Designing a nanobody against a Paracoccus DUF1127 protein

The target was a DUF1127 domain-containing protein from Paracoccus.

Target sequence: MTLTATNIERRNDNGLVAKLIGSINAYILGRRVAKRTTEELNALRDRDLADLGISRLDIARLAAEARKAAVAKHLAA

Starting nanobody, numbered sequentially along the chain: QVQLVESGGGLVQAGGSLRLSCAASGSISIVLLRGWYRQAPGKQRELVATINIGGGLKYADSVKGRFTISRDNAKNTVYLQMNSLKPEDTAVYYCRHLVLGYDGLSDYWGQGTQVTVSS

Modelled complex:
């Protein structure tokens, strides 16, 4: 998703527009992190997951935790 | 991004002990695995000891009973206590962290610390 600088400038530069852009970017980042985490962990063999101390049942939870951490770090920057 | 700094290597006589430390710094998120690996001259890097997110331990057969991995989460530090050292333990020891971050799984390695065991 792309917002252009021209559109932002025409609507008056204010904190509300910056907040909306930041929220959209955080949402997109979070979805990408969760998807990549799920894909990479599911691609591991069962024994590789066992060596990490996790099962396939843990993957959704870990993806959610990774999403939350990435969003929080992004918004704090 | 995570940076790993090893310390505690050096020269020691056979039968002696060393304690390696690996301090992690930077953006620390979920760490799935922490470990120590070593590479002797002319050999491939091999696993020495790992501790996983659940606290599960794994050791190379050649070090079982002599080496102990542990961690201090408050200090973001992982340790390798090496007892009853043998000349065959001579190698560069590397700290590894497998981290779940922005780009999925990321492997971080330290620069390595030399351990030399004289006979």
């Amino acid at each position: 998703m792309t917002l252009t600088a021209t559109n932002i400038e025409r609507r008056n530069d204010n904190g509300l527009v910056a907040k909306l852009i930041g929220s959209i970017n955080a949402y997109i980042l979070g979805r990408r992190v969760a998807k990549r985490t799920t894909e990479e962990l599911n691609a591991l063999r069962d024994r590789d997951l066992a060596d990490l101390g996790i099962s396939r049942l843990d993957i959704a939870r870990l993806a959610a935790e990774a999403r939350k951490a990435a969003v929080a770090k992004h918004l704090a920057a | 991004q995570v940076q790993l700094v090893e310390s505690g290597g050096g020269l020691v006589q056979a039968g002696g002990s060393l304690r390696l430390s690996c301090a992690a710094s930077g953006s620390i998120s979920i760490v799935l695995l922490r470990g120590w690996y070593r590479q002797a001259p002319g050999k491939q890097r091999e696993l020495v000891a790992t501790i996983n997110i659940g606290g599960g331990l794994k050791y190379a057969d050649s070090v079982k009973g002599r080496f102990t991995i542990s961690r201090d989460n408050a200090k973001n530090t992982v340790y390798l206590q090496m007892n009853s050292l043998k000349p065959e333990d001579t190698a560069v020891y590397y700290c590894r962290h497998l981290v779940l971050g922005y780009d999925g799984l990321s492997d971080y390695w330290g620069q390595g610390t030399q351990v030399t065991v004289s006979s």

All structures and effects on binding described here came from computed models of the complex, and none was measured.

The first swap, p.Asp103Glu in the binder's CDR3, appeared inconsequential for predicted binding. Asp103 used its backbone to hydrogen-bond to target Arg36, and Glu103 did the same. A main-chain bond need not depend on side-chain length, which may explain why the longer acid was tolerated. The starting design remained the baseline, the best design so far and the parent of the next variant.

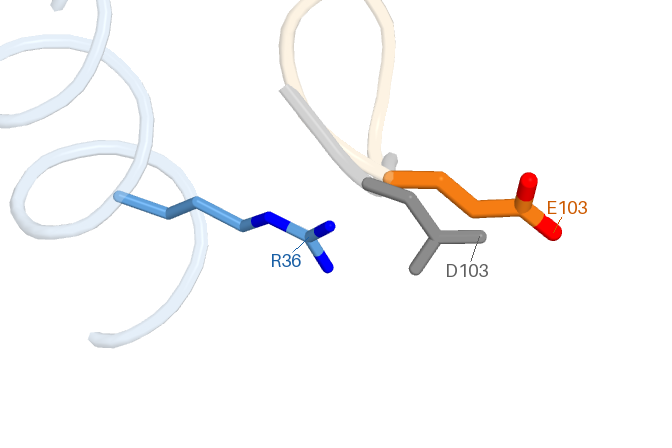
The p.Asp103Glu swap beside target Arg36, with the old side chain in gray, the new one in orange and the target in blue. Dashes in these pictures mark polar contacts in a single prediction; only those that persist from model to model count as bonds in the text.

In CDR2, p.Ile53Thr was evaluated for its effect on binding, and the prediction was unfavorable. Ile53 had only grazed target Leu52, Gly53 and Ile54, whereas Thr53 formed a backbone-to-backbone hydrogen bond with Leu52. The contacts did not readily explain the decline, although even light nonpolar cover may have been worth more than the new bond. Isoleucine was kept.

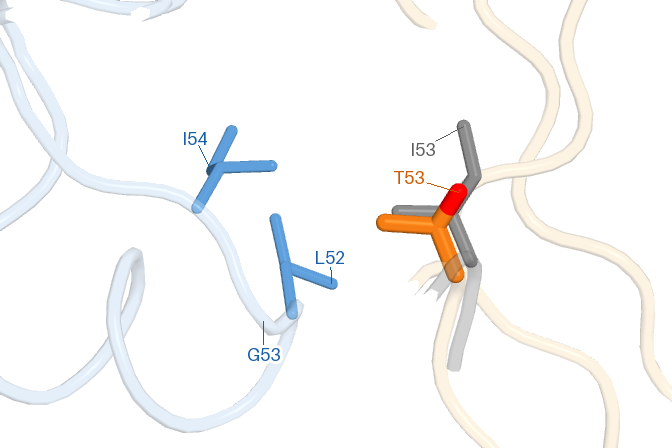
The p.Ile53Thr swap with target Leu52, Gly53 and Ile54.

The p.Leu105Gln variant showed greatly reduced predicted binding. In the baseline, this CDR3 leucine rested against target Leu41 while its backbone hydrogen-bonded to target Glu40. With glutamine, the nanobody could not be placed reliably on the target. A polar amide was probably a poor match for this nonpolar patch of helix, and the swap was dropped.

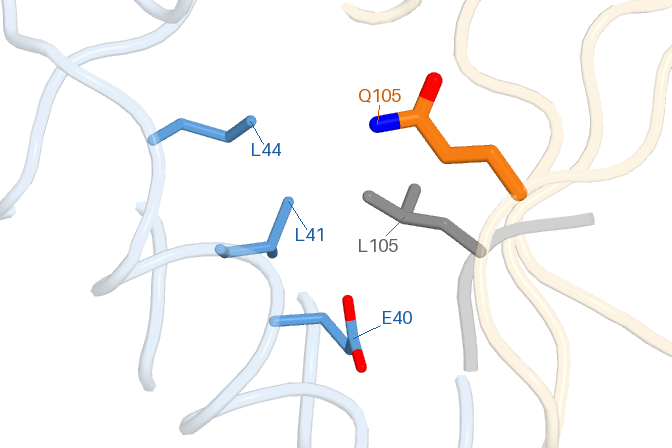
The p.Leu105Gln swap with target Glu40, Leu41 and Leu44.

The computed effect of p.Leu105Ile, at the same position, was weaker binding. Ile105 preserved the backbone bond to target Glu40 but lost the packing against Leu41. Isoleucine is as nonpolar as leucine but branches closer to the backbone, so the site seemed to select for shape as well as hydrophobicity. Leu105 stayed.

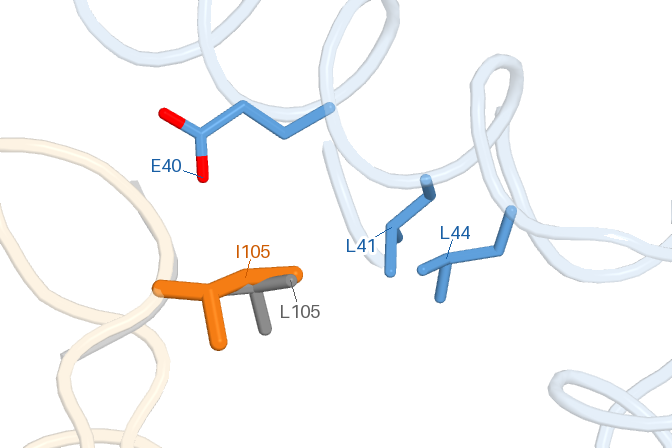
The p.Leu105Ile swap near target Glu40, Leu41 and Leu44.

For this binder, p.Lys58Asp in CDR2 was predicted to hinder binding severely. Lys58 had formed a salt bridge with target Asp51, and the variant yielded no trustworthy arrangement of the complex. Reversing the charge presumably removed an attraction and set one acid near another. The baseline did not change.

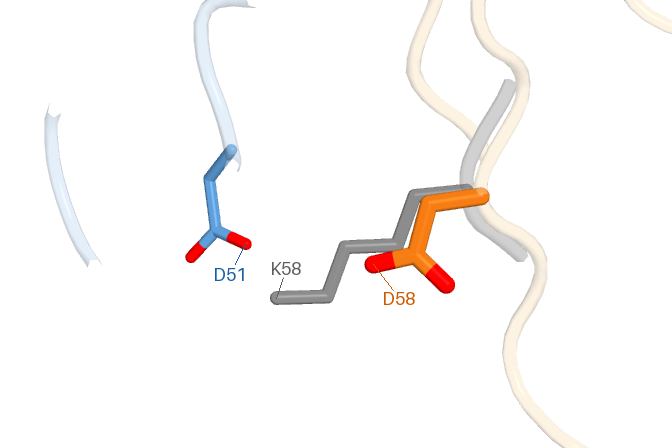
The p.Lys58Asp swap with target Asp51.

Due to p.Leu32Gly in CDR1, the modelled interaction was undermined. Leu32 had leaned on target Leu52, but glycine made no lasting contact and the nanobody shifted. Binder Ser29 gained a backbone hydrogen bond to target Lys73 as Ser27 lost its bond there, and binder Tyr37 replaced Asn52 in bonding to the backbone of target Asp51. Binder Ile30 traded target Glu65 for Ala70. These new contacts apparently could not make up for the missing leucine, which was retained.

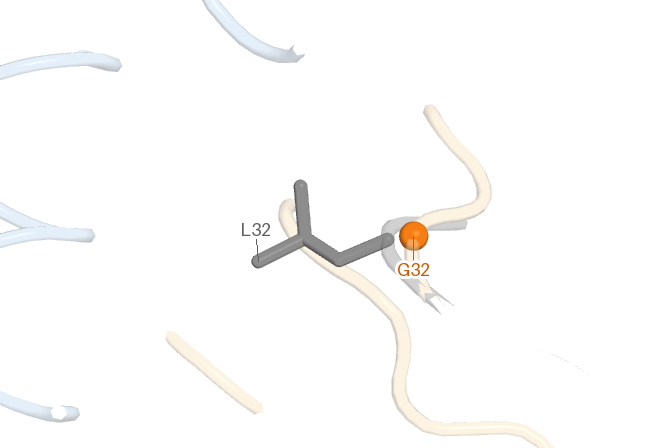
The p.Leu32Gly swap, with the earlier binder laid onto the new pose.

The CDR3 swap p.Leu98Asn appeared detrimental to predicted binding. Leu98 had also pressed against target Leu52, whereas Asn98 found no stable partner and the nanobody sat differently on the target. In the baseline, binder Leu32, Leu33 and Leu98 all gathered around that target leucine, and a polar amide likely disrupted the cluster. The swap was set aside.

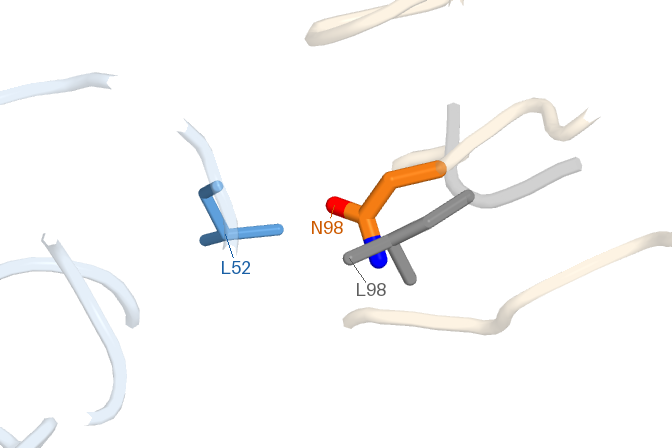
The p.Leu98Asn swap with target Leu52.

When p.Gly101Thr in CDR3 was evaluated, the computed call was unfavorable. Gly101 had just brushed target Val33. Threonine held no consistent contact, and the neighboring Tyr102 lost its packing against target Leu29. Glycine permits backbone angles that a branched residue resists, so its role may have been to let the loop position its neighbor. It remained in the baseline.

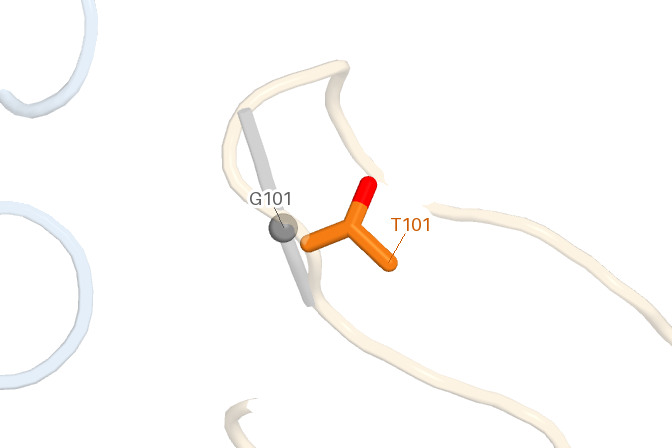
A close view of the p.Gly101Thr swap.

The p.Leu105Asp variant showed sharply reduced binding in the predictions, with no dependable placement of the nanobody. Aspartate removed the nonpolar side chain that had met target Leu41 and brought a negative charge close to target Glu40. Repulsion may have contributed, but neutral glutamine had also been very damaging, so lost hydrophobicity was the simpler shared explanation. Leucine was again kept.

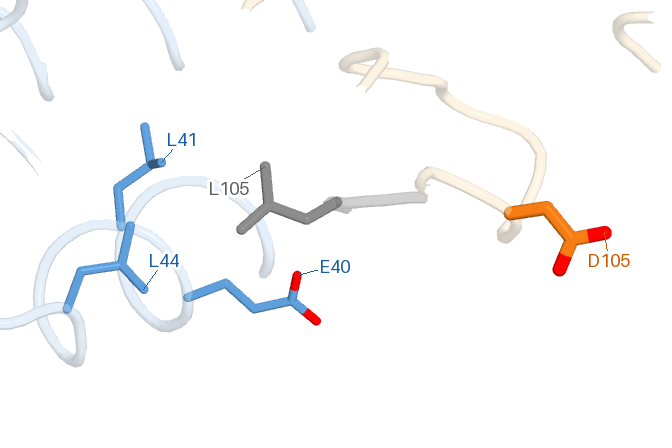
The p.Leu105Asp variant laid onto the earlier design's pose, with target Glu40, Leu41 and Leu44.

The expected effect of p.Leu32Lys was much weaker binding. Where leucine had packed against target Leu52, lysine left the models without a convincing complex. Burying a charge among nonpolar side chains is costly, which could explain why this swap did more harm than removing the side chain had. It was not carried forward.

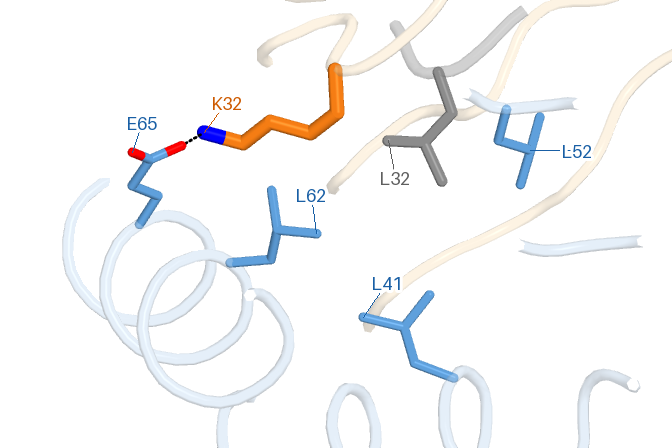
The p.Leu32Lys swap with target Leu41, Leu52, Leu62 and Glu65.

For this binder, p.Lys58Glu strongly hindered predicted binding. Glutamate could not replace the lysine's salt bridge to target Asp51, and no reliable binding geometry emerged. Since acids of both lengths fared so poorly, charge was a likelier cause than reach. Lys58 was retained.

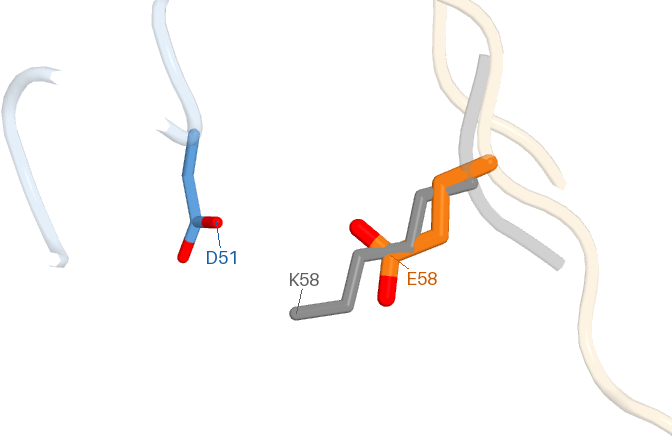
The p.Lys58Glu swap with target Asp51.

After p.Ser27Asn in CDR1, the modelled interaction was essentially undisturbed. Like serine, asparagine hydrogen-bonded to target Lys73 and lay against it. Both small polar side chains offer an oxygen to a lysine, so they seemed interchangeable here. With no clear gain, the baseline kept Ser27.

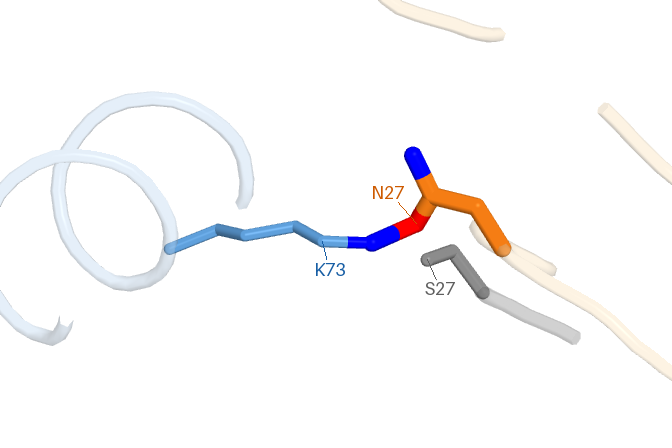
The p.Ser27Asn swap with target Lys73.

The swap p.Leu32Phe appeared detrimental to computed binding. The ring kept the contact with target Leu52 and also reached Leu41, Ile54 and Leu62, while binder Ile53 settled against target Gly53. Elsewhere in CDR1, however, Ser27 lost its hydrogen bond to target Lys73, and Ile30 came away from target Ala66. The bulkier residue may have gained local packing at the expense of the rest of its loop. Leucine stayed, having outperformed smaller, charged and larger replacements.

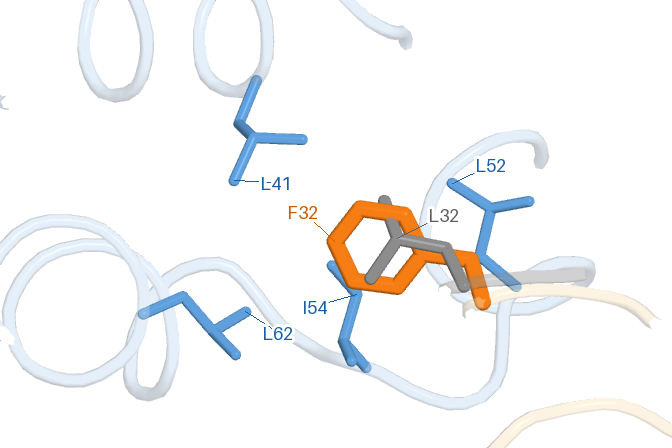
The p.Leu32Phe swap among target Leu41, Leu52, Ile54 and Leu62.

In CDR3, p.Tyr102Ile was evaluated for its effect on binding, and the prediction was favorable. Tyrosine had touched target Leu29, Ala70 and Lys73, and isoleucine kept only the contact with Leu29. The contacts alone did not account for the gain, though a compact aliphatic side chain may have suited that leucine better than a large ring with a polar tip. This variant became the baseline.

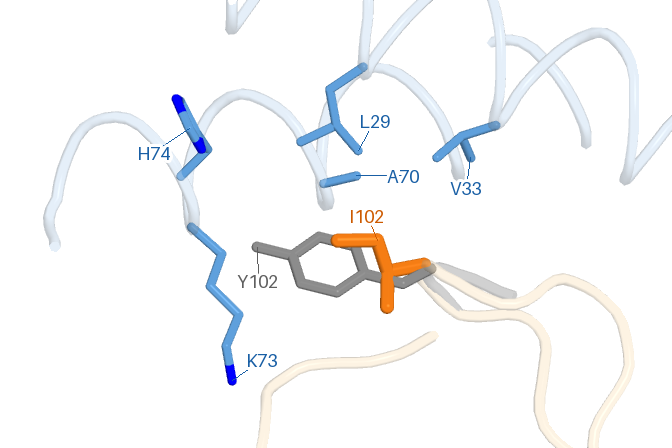
The p.Tyr102Ile swap with target Leu29, Val33, Ala70, Lys73 and His74.

The p.Ser29Leu variant showed improved predicted binding over that baseline. Ser29, in the binder's CDR1, had made no persistent contact, but leucine lay along a target helix at Ala66, Ala69, Ala70 and Lys73. Small alanines leave a shallow nonpolar surface, which leucine plausibly covered well. Binder Ile102 also gained packing against target Ala70, and Leu105 against target Leu44, although Ser27 lost both its bond and its packing with Lys73. The swap joined p.Tyr102Ile in the baseline.

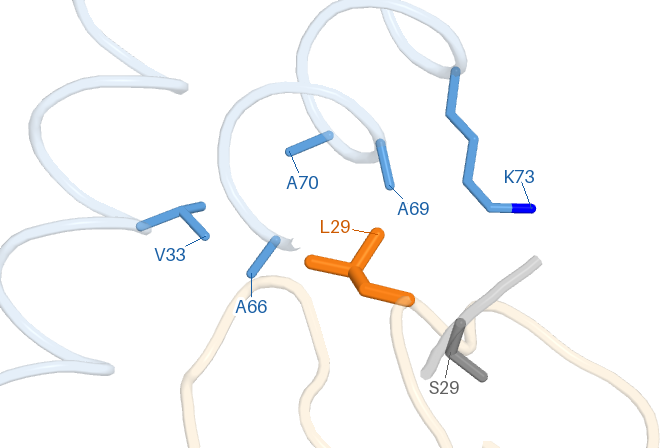
The p.Ser29Leu swap with target Val33, Ala66, Ala69, Ala70 and Lys73.

With p.Asp103Pro, the predicted strength of the interaction was about the same. The backbone bond to target Arg36 survived, again suggesting that it did not need a particular side chain. The nanobody shifted, however, and binder Leu29 left target Ala66, Ala69 and Ala70. In exchange, binder Ile30 met target Ala70, Leu32 met target Thr37, and Tyr37 bonded to the backbone of target Asp51. Gains and losses seemed to cancel, and Asp103 was kept.

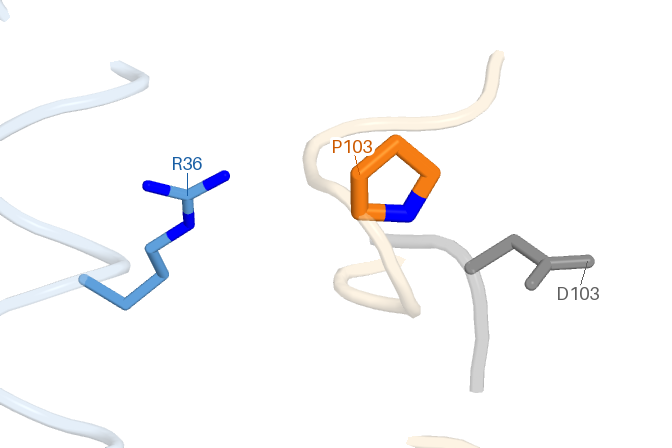
The p.Asp103Pro swap near target Arg36, with the earlier binder laid onto the new pose.

The predicted effect of p.Leu29Trp in the binder was weaker binding. Tryptophan still touched target Ala66 and Ala70 but exchanged Ala69 and Lys73 for Val33 and Arg36. Binder Ile102 also lost its contact with target Ala70. The large ring may have fitted the shallow surface less well and displaced CDR3, so the baseline kept leucine.

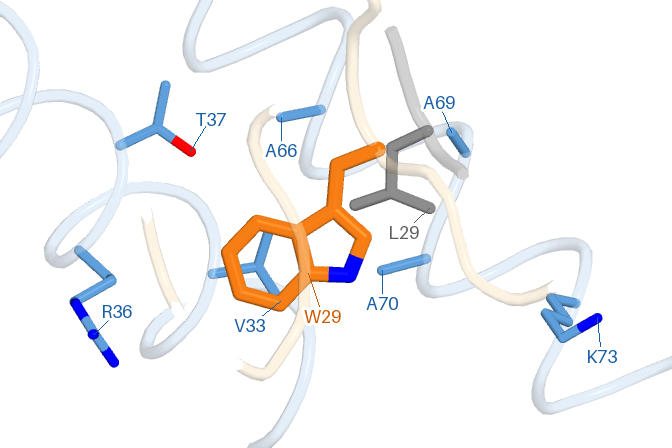
The p.Leu29Trp swap with target Val33, Arg36, Thr37, Ala66, Ala69, Ala70 and Lys73.

For this binder, p.Gly104His in CDR3 hindered modelled binding. Glycine had made glancing contact with target Arg36 and Glu40, and histidine only skimmed Glu40. Meanwhile, binder Ile102 lost its packing against target Leu29 and Ala70, and Leu105 lost target Leu44. As at position 101, adding a side chain probably altered the loop shape that presented the neighboring hydrophobic residues. Gly104 was retained.

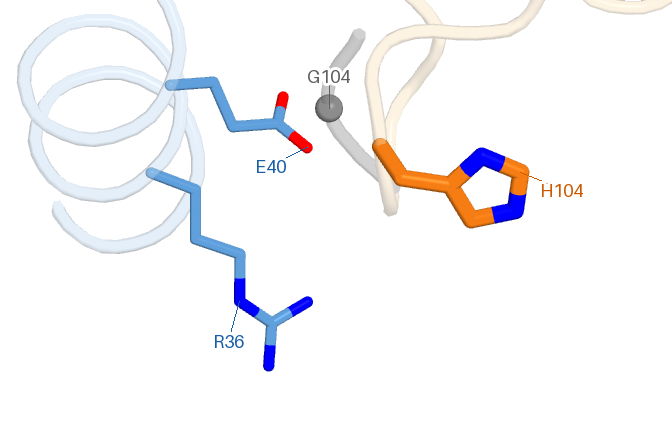
The p.Gly104His swap with target Arg36 and Glu40.

The best design overall combined p.Tyr102Ile and p.Ser29Leu. It was predicted to bind far better than the starting nanobody, and its interface was modelled with confidence.

Final sequence: QVQLVESGGGLVQAGGSLRLSCAASGSILIVLLRGWYRQAPGKQRELVATINIGGGLKYADSVKGRFTISRDNAKNTVYLQMNSLKPEDTAVYYCRHLVLGIDGLSDYWGQGTQVTVSS

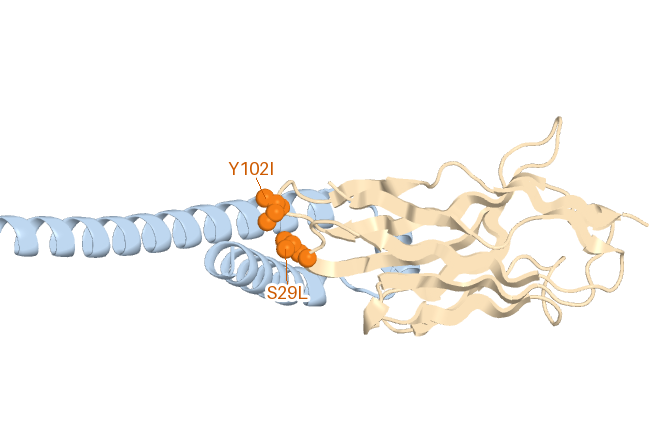
The whole final complex, with the target in pale blue, the binder in pale orange and the side chains from p.Ser29Leu and p.Tyr102Ile as orange spheres.

Against this target, the predictions favored medium-sized aliphatic side chains on the nonpolar patches. Binder Leu32, Leu33 and Leu98 surrounded target Leu52. Binder Leu29 covered the alanine-rich helix from Ala66 to Lys73, with Ile30 alongside at target Glu65 and Ala66. In CDR3 of the final design, Leu100 met target Thr37, Ile102 met target Leu29 and Ala70, and Leu105 met target Glu40 and Leu44. Binder Ile30, Leu33 and Leu100 were never swapped, so their preferences remained untested.

Among polar contacts, the predictions favored a positive residue at binder position 58 opposite target Asp51, whose backbone also bonded to binder Asn52. The main chain at positions 103 and 105 bonded to target Arg36 and Glu40, respectively. Glycine was preferred at 101 and 104 and isoleucine at 53, while 27 and 103 tolerated the swaps tried. The models argued most strongly against an acid at 58, lysine at 32 and polar residues at 105. They also disfavored asparagine at 98, glycine at 32, isoleucine at 105, and aromatic rings at 29, 32 and 102, even where a ring touched more of the target.